The target is the HTH-type transcriptional regulator CymR from Planctomycetia.

Target sequence: MQIPARVHYACLAMLDLASQAGAGKPVALREITQRHGIPQPFLVQILQQLKAAGWVTSTRGAQGGYSLLVRPEQLSLLDIAQQIGCGDSGCGGGDDDTPEARVLRGVWEQASEAFREALAQTRLSDLAERCSEPSETMFYI

Starting nanobody (both chains are numbered sequentially, with no antibody scheme): QVQLVESGGALVQPGGSLRLSCAASGFTISGYIVRWYRQAPGKEREWVAGMDSYNDKTSYEDSVKGRFTISRDDARNTVYLQMNSLKPEDTAVYYCNVLDGEEYWGQGTQVTVSS

In silico complex, binder last:
């Protein structure tokens, strides 16, 4: 299974803010790009989408940066994926209206639902807590 | 109606102390992230201190660590900034800021450190 790059980077950005922004300290764009190797133009677009969702805010100036507007306990990975992802249009392709195509779509829908359920069960706060624990390997799906 | 009102700004001599207050109305500050910002003349507004009121963790900008302390009084629905060992560089308008789903700002209170 593959996670779209946009979704992966959005989750990294949100996780960084949850981990680094203790007690409301803003996190600069450059800190996020440098820590995670995210291309800056890509991160700017992602942060704009996260702001539009009402999940982050920004402050200008030398001490400026980004802050979470929501608590990490309130968001799942599914919430982020649904806000940032491309949706279903153009990702699976439109197919003919044949019995064979309908049967395959049914299979893909079941697989997609299982995938979405796994993401819905994962809270941003749970991941942030795991990142603060020494010796854990956190990137198995 | 949600409001944040800062008070306690004054003229003080270098080395002096002040306590700023931020009174909240229209919501309860417990469980929110509360912050103090300041803006010196001709400069951008800068973050000074923050508190996560859910777990009472605090953070401070480097130049104020050890001199400034953020705290709260839930009974009065008020956040404080205790400022000690004040320097002329601390002269600014101080703003209270609250985050939870939305961002709220007060109108600011003037602090002037001058002999």
């Amino acid at each position: 299974m593959q996670i779209p790059a946009r979704v992966h980077y959005a989750c990294l950005a949100m996780l960084d803010l949850a981990s680094q922004a203790g007690a409301g300290k803003p996190v600069a764009l450059r800190e996020i790009t440098q820590r995670h190797g995210i291309p800056q133009p890509f991160l700017v677009q992602i942060l704009q989408q996260l702001k539009a969702a009402g999940w982050v805010t920004s402050t200008r100036g030398a001490q400026g940066g980004y802050s979470l507007l929501v608590r990490p306990e309130q968001l799942s990975l599914l919430d982020i994926a649904q806000q940032i992802g491309c949706g279903d249009s153009g990702c699976g392709g439109g197919d003919d209206d044949t019995p064979e195509a309908r049967v395959l779509r049914g299979v893909w829908e079941q697989a997609s639902e299982a995938f979405r359920e796994a993401l819905a069960q994962t809270r941003l706060s749970d991941l942030a807590e795991r990142c603060s624990e020494p010796s854990e390997t956190m990137f198995y799906i | 109606q949600v409001q944040l009102v800062e008070s306690g700004g004054a003229l003080v001599q270098p080395g002096g102390s002040l306590r700023l207050s931020c009174a909240a109305s229209g919501f309860t500050i417990s469980g929110y992230i509360v912050r103090w910002y300041r803006q010196a003349p001709g400069k951008e507004r800068e973050w000074v201190a923050g508190m996560d009121s859910y777990n009472d963790k605090t953070s401070y900008e480097d130049s104020v660590k050890g001199r400034f302390t953020i705290s709260r009084d839930d009974a009065r629905n008020t956040v404080y900034l205790q400022m000690n060992s004040l320097k002329p560089e601390d002269t600014a308008v101080y703003y209270c800021n609250v985050l939870d789903g939305e961002e709220y700002w007060g109108q600011g209170t003037q602090v002037t450190v001058s002999s």

All structures and binding outcomes below are predictions from modelled interfaces, and none has been measured.

## Mutant 1: Y54K

Y54K replaces a CDR2 tyrosine of the binder that has no persistent contact with the target. The modelled interaction gets stronger, and the substitution enters the parent sequence, the best design so far.

Lys54 just reaches target Glu73, so a favorable pairing of charges is a plausible reason, although the contact is slight. Elsewhere, binder Tyr37 gains a hydrogen bond to target Thr59, and binder Glu61 settles against target Gln63.

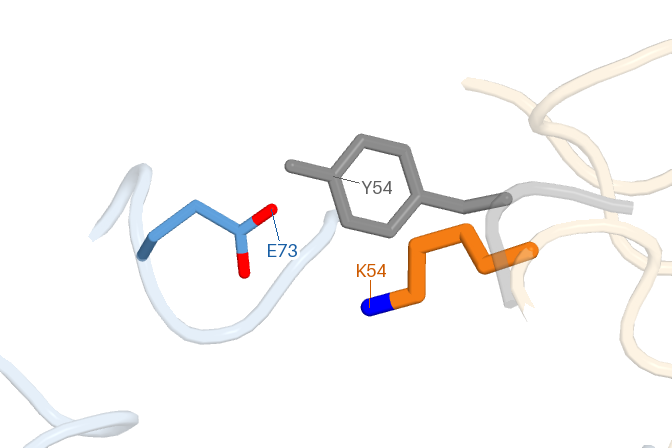
Y54K beside target Glu73, with the old side chain in gray, the new one in orange and target residues in blue. In every panel, a dashed line is a polar contact in that particular model; the text counts only contacts that most of the models share.

## Mutant 2: G50M, G101E, E103D

In the binder's CDR2, Gly50 grazes target Ala23. In CDR3, Gly101 forms a backbone-to-backbone hydrogen bond with target Leu69, and Glu103 lies against target Thr57 and hydrogen-bonds to it. With G50M, G101E and E103D together, predicted affinity is much lower, and the parent sequence is kept.

The model finds no reliable binding orientation. Added bulk at either glycine could crowd the interface, and the shorter aspartate may not reach Thr57, but this mutant cannot separate those effects.

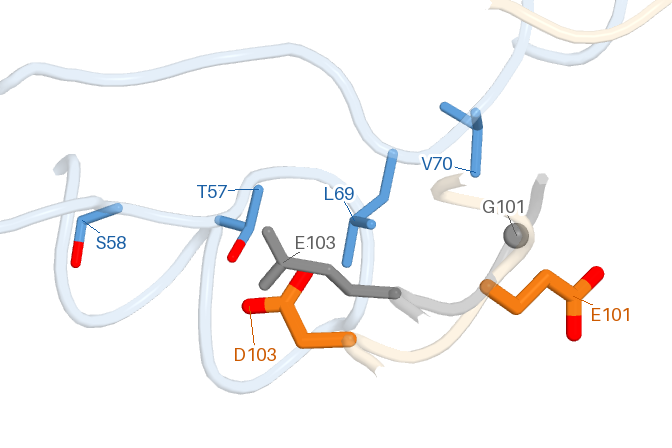
G101E and E103D overlaid on the parent pose, near target Thr57, Ser58, Leu69 and Val70.

## Mutant 3: G50M

G50M alone puts a long, flexible side chain where the binder's glycine lightly contacts target Ala23. The mutant scores far below the parent sequence and is dropped.

Again the binder has no dependable placement. This substitution is enough to cause a loss like that of mutant 2, possibly because there is no room for methionine.

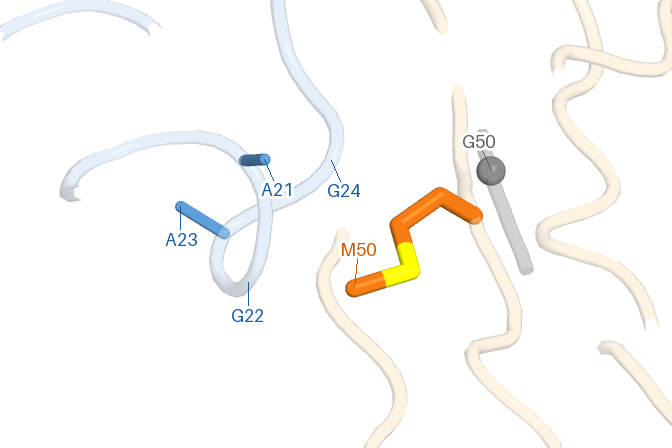
G50M near target Ala21, Gly22, Ala23 and Gly24.

## Mutant 4: I33R, R35S, G50P

This mutant combines I33R and R35S in CDR1 with G50P. Binder Ile33 brushes target Ala23 and Gly24, and Gly50 brushes Ala23. Binder Arg35 rests on target Gly24 and hydrogen-bonds to its backbone and to Ser67. The combination is expected to reduce affinity sharply and is not retained.

No well-defined complex emerges. Serine is probably too short to reproduce the bonds of Arg35, while the other substitutions bring a charge and a rigid ring close to the target's loop. Their individual shares are unknown.

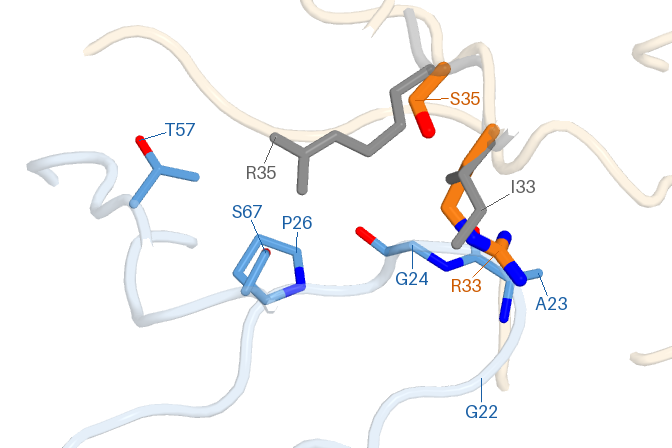
R35S and I33R overlaid on the parent pose, near target Gly22 to Gly24, Pro26, Thr57 and Ser67.

## Mutant 5: G50S

G50S gives the binder a small polar side chain in place of the glycine next to target Ala23. The mutant is expected to be a much weaker binder, so Gly50 stays.

Its position on the target is unresolved. That even serine is poorly tolerated suggests either very little space or a backbone conformation that needs glycine.

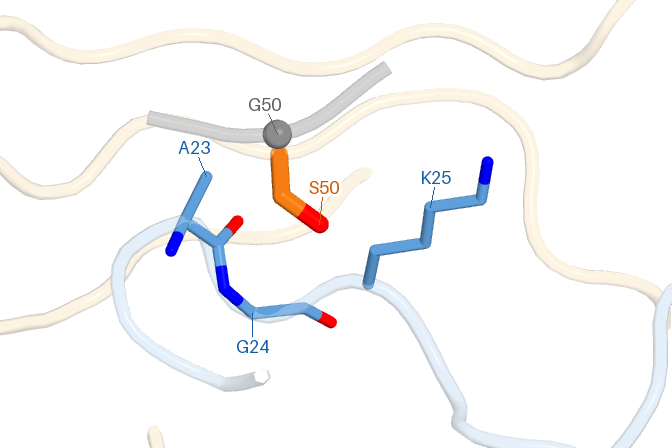
G50S near target Ala23, Gly24 and Lys25.

## Mutant 6: G50L

G50L introduces a branched hydrophobic side chain at the same binder position, where glycine skims target Ala23. The modelled interaction gets much weaker, and the parent sequence is unchanged.

The binder adopts a different pose, with Leu50 against target Leu69. This hydrophobic contact probably reflects a binder displaced from its original fit, and it does not make up for the change.

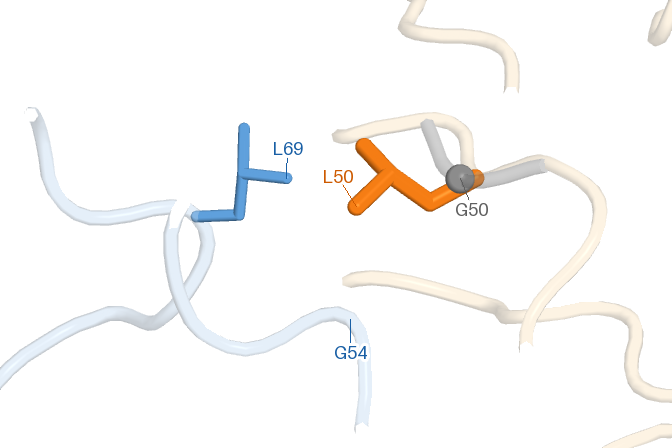
G50L with target Gly54 and Leu69, with the parent binder overlaid on the mutant's pose.

## Mutant 7: G50R, G101D, E103I

G50R, G101D and E103I alter the binder residues that respectively graze target Ala23, bond to the backbone of Leu69 and hydrogen-bond to Thr57. Predicted affinity is far lower, and none of these substitutions is carried forward.

The model cannot place this mutant with confidence. Arginine adds bulk at position 50, and isoleucine cannot form a side-chain hydrogen bond. Either could account for the loss, so the effect of Asp101 remains unknown.

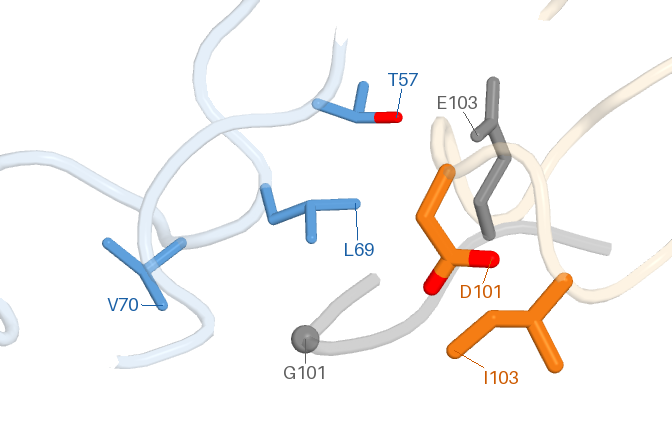
G101D and E103I overlaid on the parent pose, near target Thr57, Leu69 and Val70.

## Mutant 8: G50P

G50P, now on its own, replaces the binder's flexible glycine beside target Ala23 with the most constrained residue. It scores well below the parent sequence and is set aside.

No reliable pose is found. Proline fills space and restricts the backbone, so either explanation for the glycine preference still fits. This substitution alone could explain the outcome of mutant 4.

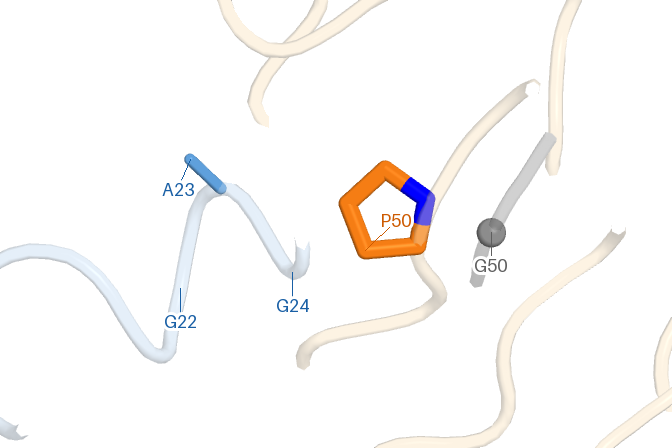
G50P near target Gly22, Ala23 and Gly24.

## Mutant 9: E103S

E103S shortens the CDR3 residue that contacts and hydrogen-bonds to target Thr57, and removes its charge. The substitution is expected to reduce affinity greatly, and the binder keeps Glu103.

The predicted complex becomes uncertain. Serine can form hydrogen bonds, but it probably lacks the reach to engage this target strand as glutamate does.

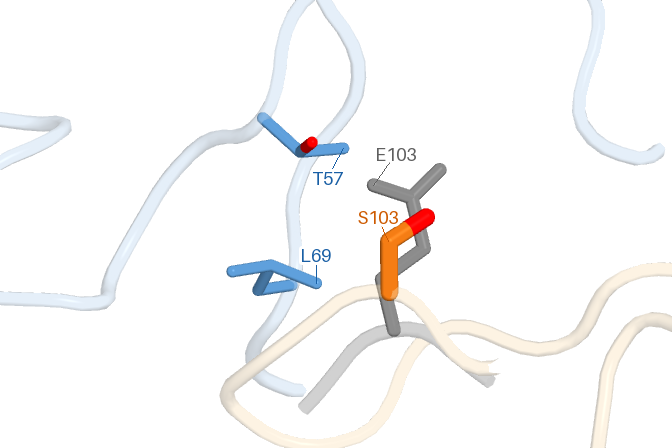
E103S overlaid on the parent pose, near target Thr57 and Leu69.

## Mutant 10: D100E

D100E lengthens an acidic CDR3 side chain of the binder that has only marginal contact with target Leu69. The mutant is expected to be a stronger binder and becomes the parent sequence.

Glu100 touches Leu69 just as lightly, so its own contacts do not explain the gain. Binder Tyr32, however, now lies against target Leu68, Leu69 and Val70, which suggests an indirect improvement in how CDR1 sits.

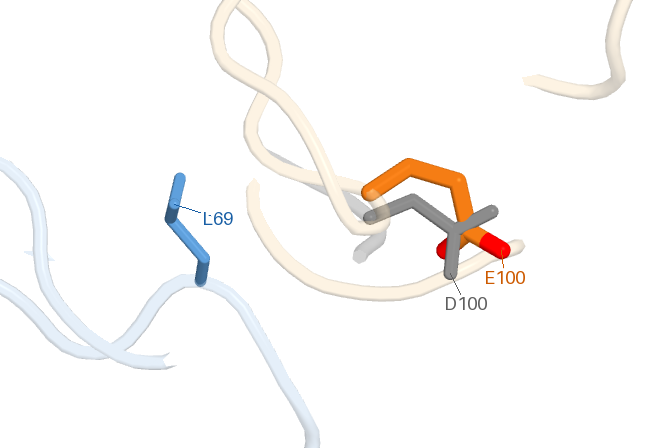
D100E beside target Leu69.

## Mutant 11: I33F

I33F places an aromatic ring in CDR1, where binder Ile33 now rests against target Ala23 and Gly24. Predicted affinity is lower, and the parent sequence retains isoleucine.

Phe33 keeps those contacts and also reaches target Arg71, while binder Leu99 meets target Leu69. However, binder Tyr32 loses Leu69, and binder Ser59 loses its hydrogen bonds to the backbone of target Gly22 and Ala23. In this setting, the ring may shift the target's loop away from Ser59.

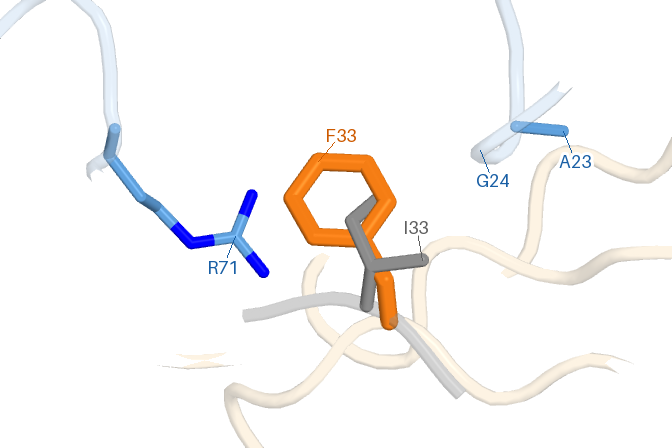
I33F near target Ala23, Gly24 and Arg71.

## Mutant 12: I33F, S59G, E100N

Here I33F is combined with S59G and E100N. In the parent sequence, Ile33 contacts target Ala23 and Gly24, Ser59 in CDR2 hydrogen-bonds to the backbone of target Gly22 and Ala23, and Glu100 grazes target Leu69. The modelled interaction gets stronger, and all three substitutions are carried forward.

Phe33 now spreads across target Ala21 to Gly24, and binder Trp47 gains a contact with Gly24 and a hydrogen bond to its backbone. Gly59 only skims target Ala23, Asn100 remains marginal at Leu69, and binder Tyr32 loses its Leu69 contact. Since I33F alone scores below the same parent, the gain depends on one or both of its partners. Removing the serine side chain may let the loop settle against the ring, but no mutant isolates that effect.

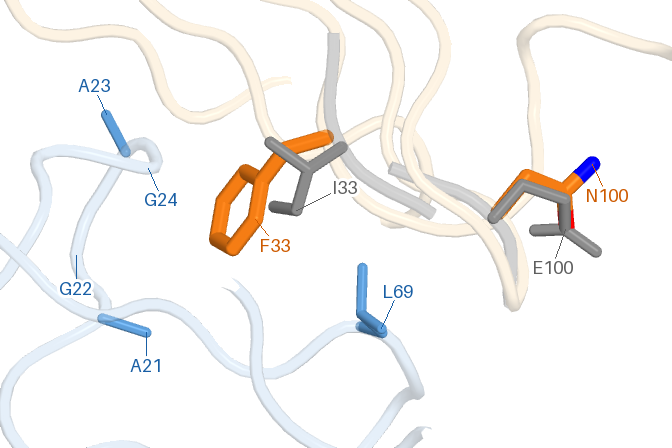
I33F and E100N near target Ala21 to Gly24 and Leu69.

## Mutant 13: E103L

E103L swaps the binder glutamate that touches and hydrogen-bonds to target Thr57 for a nonpolar residue of similar size. The mutant scores far below the parent sequence and is discarded.

It has no convincing docked arrangement. Together with E103S, this suggests that the position needs both length and a polar tip.

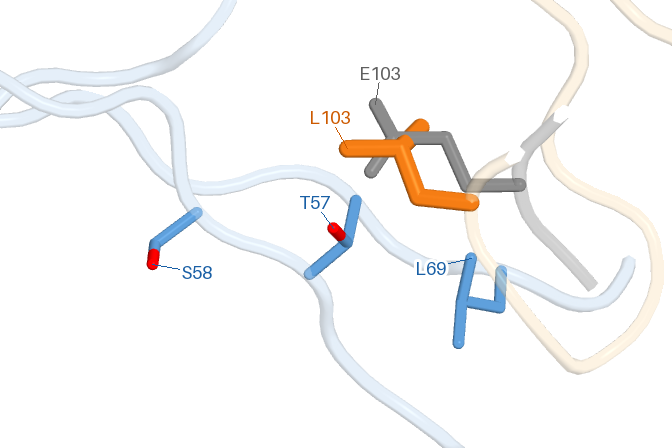
E103L overlaid on the parent pose, near target Thr57, Ser58 and Leu69.

## Mutant 14: F33A

F33A removes the binder ring that covers target Ala21 to Gly24. The modelled interaction gets much weaker, so Phe33 is kept.

Ala33 makes only a faint contact with Gly24. Binder Gly31 loses its backbone hydrogen bond to target Arg71, and binder Tyr32 leaves target Leu68 and Val70. New contacts from binder Tyr37 to target Thr59, and from binder Leu99 to target Thr57 and Leu69, do not compensate. Bulk at position 33 appears to help seat the rest of CDR1.

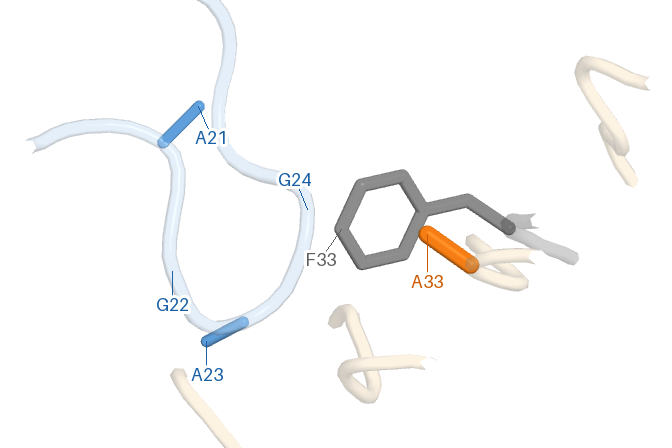
F33A near target Ala21, Gly22, Ala23 and Gly24.

## Mutant 15: D52L

D52L replaces a CDR2 aspartate of the binder that forms a salt bridge with target Arg71. Predicted affinity is much lower, and the substitution is rejected.

The binder's placement is no longer reliable. Leucine cannot pair with arginine's charge, making loss of the salt bridge the likely cause.

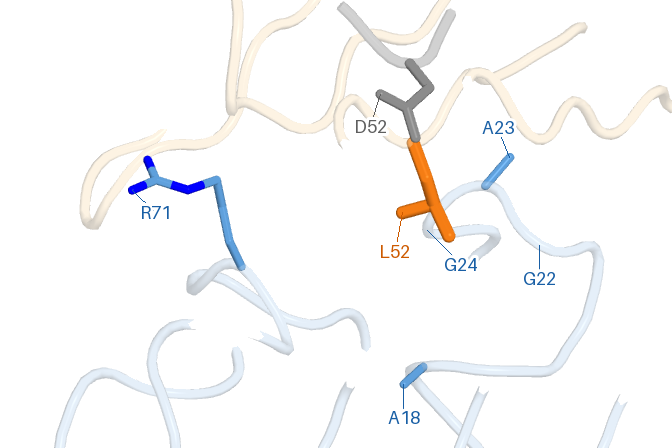
D52L near target Ala18, Gly22 to Gly24 and Arg71.

## Final design and target preferences

Mutant 12 is the best design overall. It carries I33F, Y54K, S59G and E100N, has a confidently modelled interface and is expected to be a much stronger binder than the starting nanobody.

Final sequence: QVQLVESGGALVQPGGSLRLSCAASGFTISGYFVRWYRQAPGKEREWVAGMDSKNDKTGYEDSVKGRFTISRDDARNTVYLQMNSLKPEDTAVYYCNVLNGEEYWGQGTQVTVSS

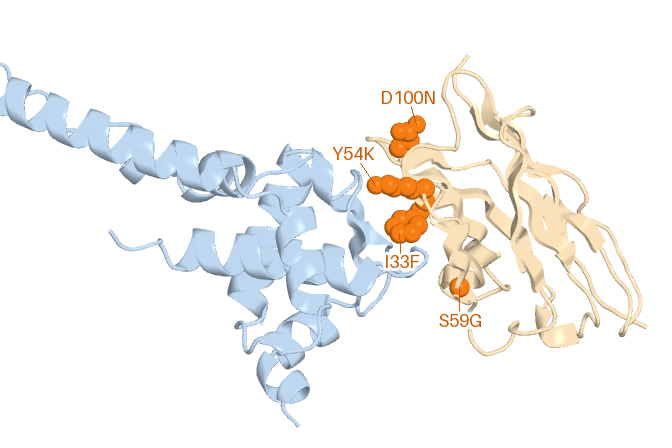
The final complex, with the target in pale blue, the binder in pale orange and side chains that differ from the start as orange spheres.

At the target's Ala21 to Pro26 loop, the predictions favor close packing and backbone hydrogen bonds, supplied by binder Phe33, Arg35, Trp47 and Met51. Position 33 needs hydrophobic bulk, though phenylalanine is favored over isoleucine only alongside Gly59 and Asn100. Position 50 favors glycine over every replacement tried.

At target Arg71 and Glu73, the predictions favor complementary charges: binder Asp52 pairs with Arg71, and Lys54 forms a salt bridge with Glu73 despite also lying near the like charge of Arg71. Binder Tyr32 covers target Leu68 and Val70 to Pro72, while the backbones of Gly31 and Gly101 bond to target Arg71 and Leu69, respectively. Target Thr57 is best served by the long, polar side chain of binder Glu103.

The predictions argue against any side chain at binder position 50, a very small residue at 33, a nonpolar one at 52, and a short or nonpolar one at 103. Arg35 and Gly101 are changed only in combinations, so the case for keeping them rests on their modelled contacts.